Substitutions in an antibody Fv against a DUF4242 protein

The starting design is an antibody Fv that sits with both chains on a DUF4242 domain-containing protein from an Actinomycetes bacterium. Every structure here is modelled, and every change in binding is a prediction rather than an observation.

Target: MPKFLIDRNFSKITEDELGEFAKNSKRMAIERFHDVVWHHSHVVIDPDGVVHTFCIYSAPDEARLRAHAAAFGGHQIDSIAIIAGDVDPDEIAV

Starting design: VH: EVQLVESGGGLVQPGGSLRLSCAASGFTISDYWMHWVRQAPGKGLEWVASILVEDDDPYYADSVKGRFTISADTSKNTAYLQMNSLRAEDTAVYYCARGEGASTMDYWGQGTLVTVSS VL: DIQMTQSPSSLSASVGDRVTITCRASQSILNALAWYQQKPGKAPKLLIYSVPFLHSGVPSRFSGSRSGTDFTLTISSLQPEDFATYYCQQTYSDSGTFGQGTKVEIK

Numbering runs sequentially along each chain, and residues labelled heavy or light belong to the antibody.

The heavy chain meets the target's helices. Heavy D55 forms a salt bridge with target R64, heavy D31 and L52 rest against target A63 and F33, and heavy Y59 hydrogen-bonds to target R32, which also pairs with light D94. Light L30 lies on target E20 and F21, and light R66 pairs with target E17. Light N31 and S50 hydrogen-bond to the backbone of target G74, while light F53 covers target N9, F10, S11, H75 and Q76, mostly strand residues. This design is the first incumbent, the best so far, from which each mutant is made and against which it is judged.

Heavy S30R/T104E ranks about level with the incumbent. Neither position, in CDR-H1 and CDR-H3 respectively, holds a steady contact before or after, so the new charges apparently find no partner. Light Y49 picks up a hydrogen bond to target Q76, to no evident benefit.

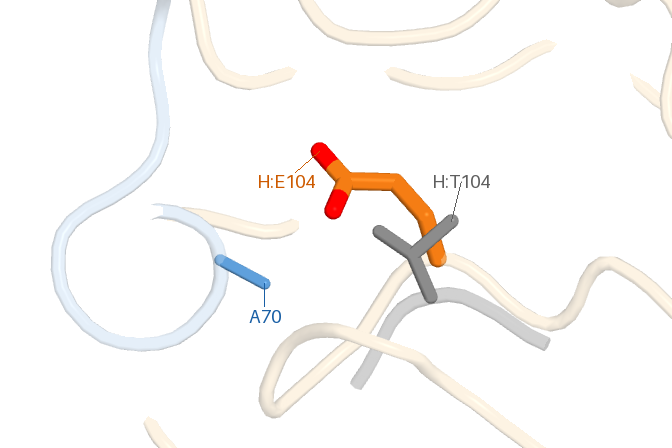
Heavy T104E near target A70, with the old side chain in gray, the new one in orange and the target in blue. Dashes in these pictures mark polar contacts in a single prediction; the discussion ignores those that don't recur across predictions.

Heavy D55R/light F53Q ranks far lower. The acid that paired with target R64 becomes a like charge, and the ring lying across the strands becomes a polar amide. Either could do harm, but the mutant has no reliable modelled placement, so there are no new contacts to read.

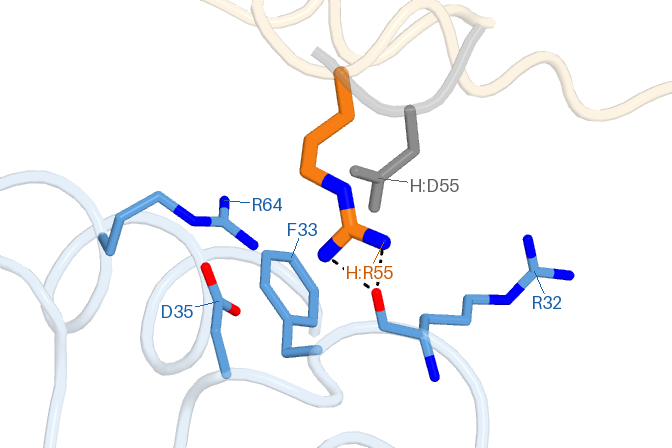
Heavy D55R with target R32, F33, D35 and R64.

The calculation is indifferent to light Y49F/P52E. Framework position 49 only grazes target H75 and Q76, with or without its hydroxyl. In CDR-L2, the glutamate hydrogen-bonds to target S11, where the proline packed. Light N31 swaps its backbone partner from target G74 to F10, and light S50 gains target H75, in what looks like an even exchange.

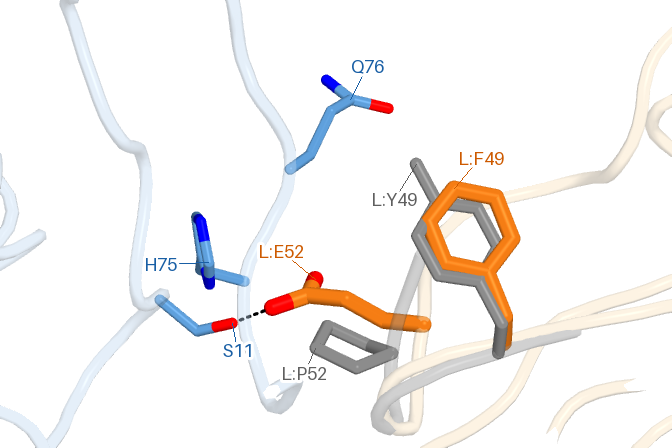
Light Y49F/P52E with target S11, H75 and Q76.

Heavy W33E/E54S ranks lower. On paper it looks attractive, since two marginal contacts become a salt bridge from heavy E33 to target R32 and a hydrogen bond from heavy S54 to target R64. The contacts do not explain the drop. Possibly the new bonds cannot repay the loss of a large ring from CDR-H1, though the substitutions are not separated.

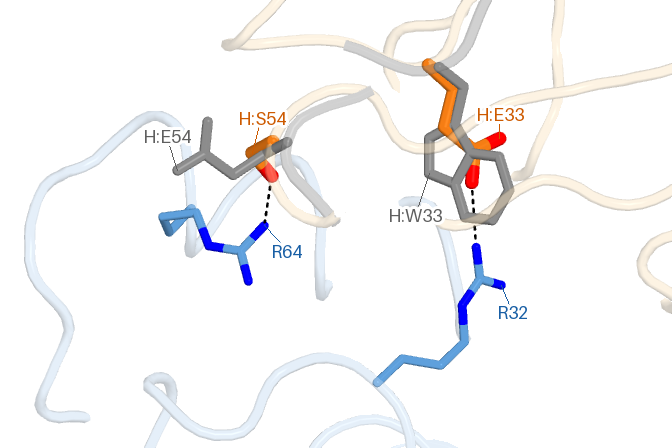
Heavy W33E/E54S with target R32 and R64.

With heavy D31M/D55W, the ranking is essentially unchanged. The methionine rests on target A63 as the aspartate did. The tryptophan gives up the salt bridge to target R64, packs against target R32 and H34, and hydrogen-bonds to the backbone of that R32. Heavy E54 takes over target R64, while heavy Y59 loses its packing and light D94 its salt bridge at target R32. An acid at heavy 55 thus seems replaceable when other contacts compensate.

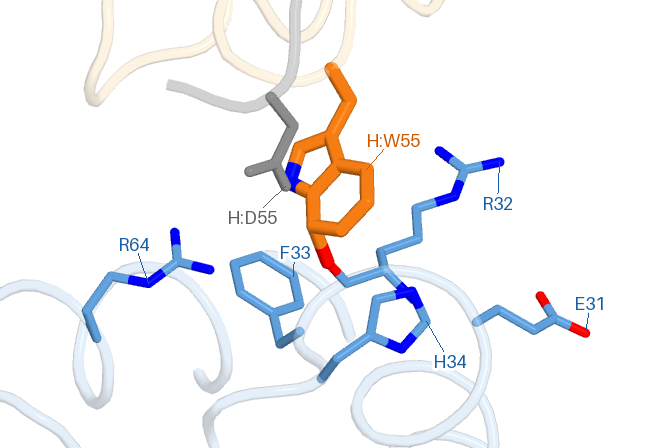
Heavy D55W with target R32, F33, H34 and R64.

Light Y49T/S50K is strongly disfavored by the calculation, and no trustworthy pose emerges. The tyrosine was only at the fringe of the contact, but the serine sat directly against target G74 and bonded to its backbone. A long, charged lysine may not fit there, although the threonine could share the blame.

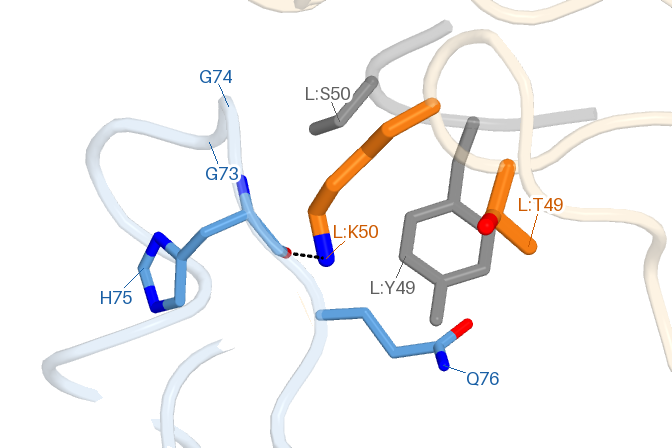
Light Y49T/S50K with target G73, G74, H75 and Q76.

Light F53L ranks lower. The leucine keeps no steady hold on the patch that the phenylalanine covered, and the pose shifts. Light N31 leaves target F21 and G74, while heavy W33 and A102 settle against target A71, the latter also bonding to the backbone of target A70. Hydrophobicity alone appears insufficient at light 53, where the broad, flat ring probably holds CDR-L2 on the strands.

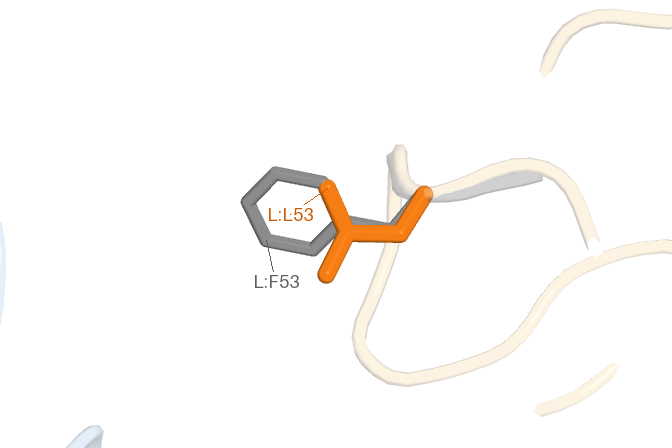
Light F53L, with the old binder laid onto the new pose and no target residue near enough to draw.

Heavy G101D/S103G ranks higher and becomes the incumbent. CDR-H3 had hardly engaged the target, with heavy G101 brushing target A70 and A71 and heavy S103 making no steady contact. Now the aspartate forms a salt bridge with target R66, and the new glycine makes a backbone-to-backbone hydrogen bond with target A70. Heavy W33 also comes onto target F33, A67 and A70. Light N31 loses its contact with target F21 and its bond to G74, and light F53 leaves target F10, but seating CDR-H3 on the helix seems to outweigh these losses.

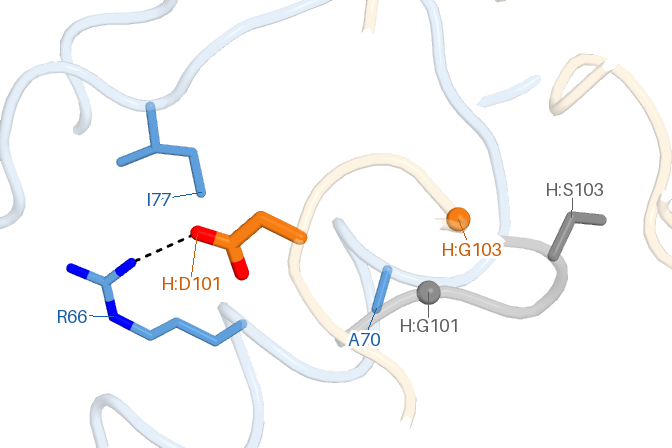
Heavy G101D/S103G with target R66, A70 and I77, the old binder laid onto the new pose.

The calculation favors heavy E100D, which is carried forward too. Both acids only skim target A70, so the benefit is probably indirect. Next door, heavy D101 gains packing on target R66 and I77 and a backbone hydrogen bond with target A70, while heavy W33 loses packing on target F33, A70 and A71. The shorter side chain may let the loop lie closer to the helix.

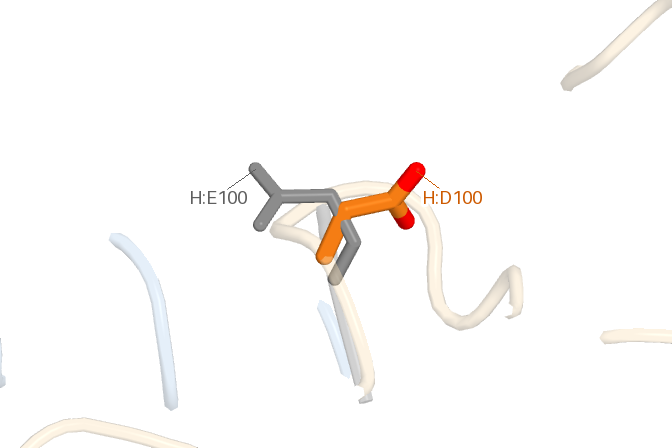
Heavy E100D, with no target residue close enough to be drawn.

Light Y49N makes no appreciable difference to the ranking. By now the tyrosine packs on target Q76 and hydrogen-bonds to it, whereas the asparagine makes no steady contact. Light S50 also loses its bonds to the backbone of target G74 and H75. The contacts would suggest a penalty, so these interactions may be worth less than they look. The tyrosine stays.

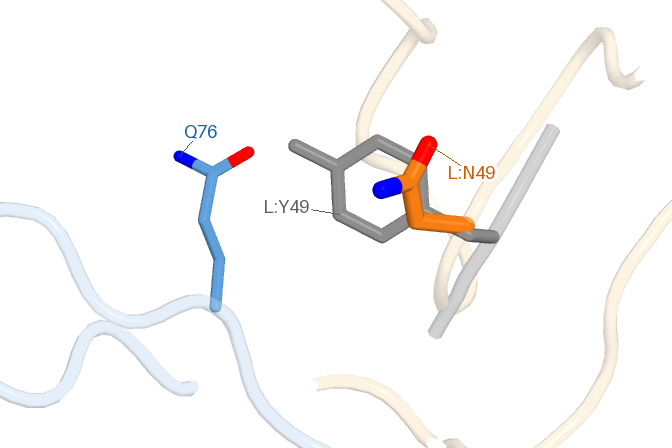
Light Y49N with target Q76.

Heavy D101G ranks lower. The glycine keeps the backbone hydrogen bond with target A70 but loses the salt bridge to target R66 and the packing on target R66 and I77. This reversion isolates the aspartate side chain, and indicates that it contributes in its own right to the incumbent's CDR-H3.

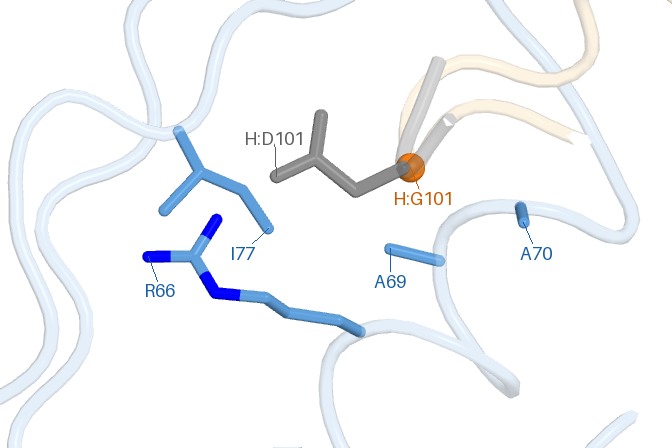
Heavy D101G with target R66, A69, A70 and I77.

Heavy D101G/light D94E ranks much lower. The glycine now hardly reaches target R66 or A70, and in CDR-L3 the glutamate lies on target M28 instead of pairing with target R32. Heavy W33 and G103 regain some contacts without rescuing the mutant. Since the reversion alone costs less, the longer acid probably adds to the damage, keeping the charge but putting it in the wrong place.

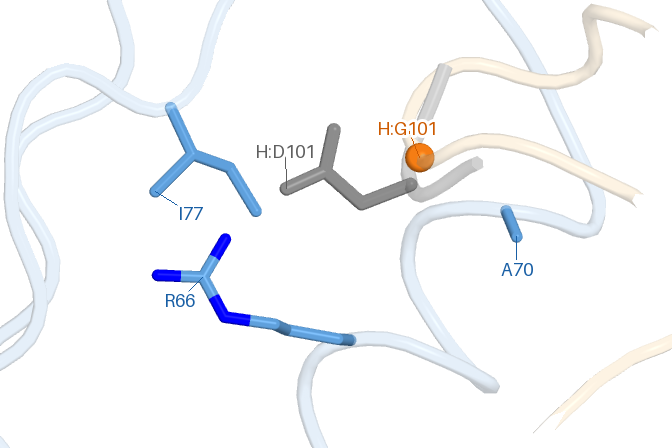
Heavy D101G with target R66, A70 and I77.

Light Y92W is disfavored by the calculation. The CDR-L3 tyrosine hydrogen-bonds to target N24, and the tryptophan replaces that with packing on target F21, N24 and F72. Light T91 also gains a backbone bond with target G73, and heavy W33 meets target A71. More contact does not help here, perhaps because the hydroxyl suits this polar helix face better than a bulky indole does.

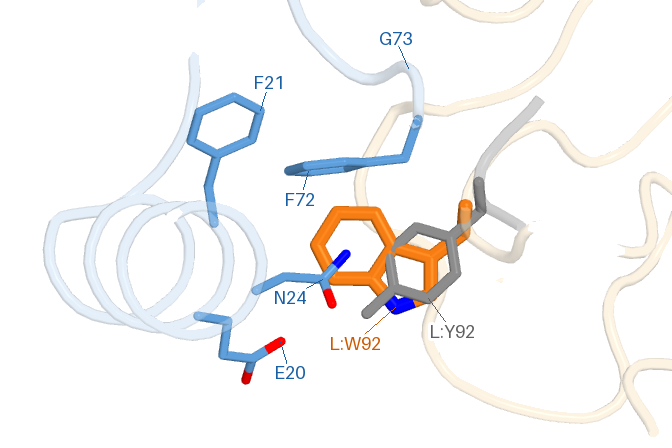
Light Y92W with target E20, F21, N24, F72 and G73.

Heavy W33Y/light G96K ranks higher and takes over as the incumbent. The tryptophan hydrogen-bonded to the backbone of target A67, whereas the tyrosine packs on target A67 and A70 and bonds to target R32. It offers both a ring and a polar tip, where the earlier glutamate offered only the polar group. The lysine just reaches target A70 and A71 from a previously uninvolved CDR-L3 position. The contacts point toward the tyrosine, but neither substitution is tested alone.

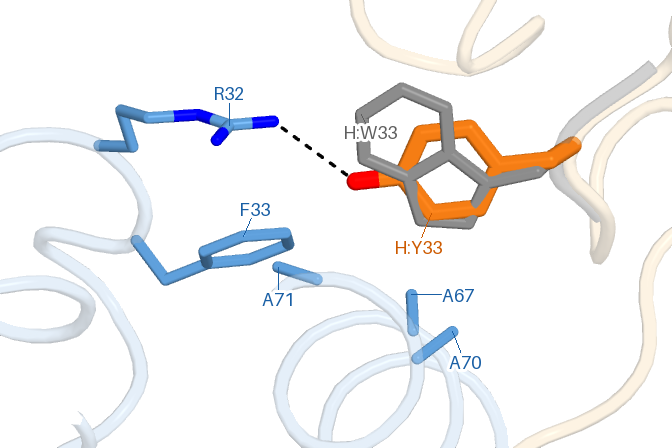
Heavy W33Y with target R32, F33, A67, A70 and A71.

Heavy D31F/light A32H ranks about the same as the incumbent. The phenylalanine lies on target A63, like the aspartate and methionine before it. In CDR-L1, the alanine touched only target G73, while the histidine also packs on target F21 and G74 and bonds to the backbone from target F72 to G74. However, light Y92 loses its bonds to target E20 and N24, and heavy Y33 leaves target A67, so gains and losses plausibly cancel.

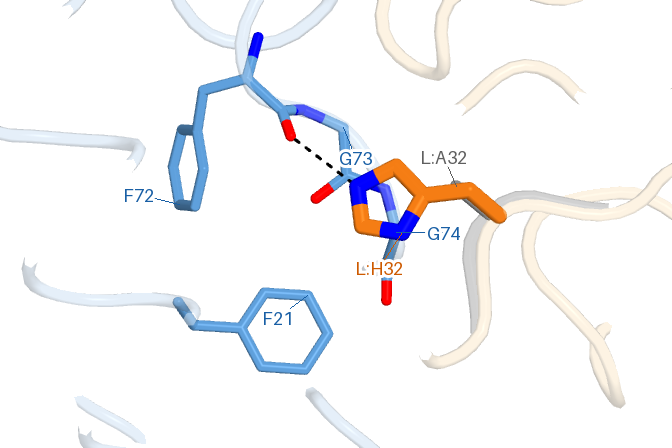
Light A32H with target F21, F72, G73 and G74.

The best design overall carries heavy W33Y/E100D/G101D/S103G and light G96K. It ranks far higher than the start, with a confidently predicted interface.

Final design: VH: EVQLVESGGGLVQPGGSLRLSCAASGFTISDYYMHWVRQAPGKGLEWVASILVEDDDPYYADSVKGRFTISADTSKNTAYLQMNSLRAEDTAVYYCARGDDAGTMDYWGQGTLVTVSS VL: DIQMTQSPSSLSASVGDRVTITCRASQSILNALAWYQQKPGKAPKLLIYSVPFLHSGVPSRFSGSRSGTDFTLTISSLQPEDFATYYCQQTYSDSKTFGQGTKVEIK

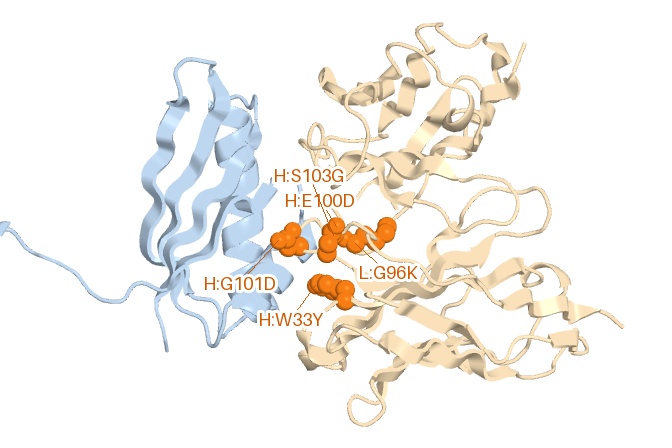
The final complex, with the target in pale blue, the binder in pale orange and the side chains that differ from the start as orange spheres.

The predictions favor a binder that meets this target's arginines with well-placed acids. The clearest case is heavy D101 against target R66, helped by aspartate rather than glutamate at heavy 100. At target R32, they favor aspartate over glutamate at light 94, and the final model adds heavy D57 and Y59 there. Heavy D55 serves target R64, though a neighboring acid can apparently stand in.

They also favor aromatic rings at particular places: phenylalanine at light 53 over the strands, tyrosine at light 92 toward target E20 and N24, and probably tyrosine at heavy 33 between target R32 and the helix alanines. Heavy 31 and light 49 look tolerant. The changes to avoid are trading the light 53 ring for leucine, enlarging light 92 to tryptophan and removing the acid at heavy 101. On weaker evidence, from paired substitutions, the predictions also argue against glutamate at heavy 33, a positive charge facing target R64, and a long lysine at light 50, where serine fits against the target's glycine loop.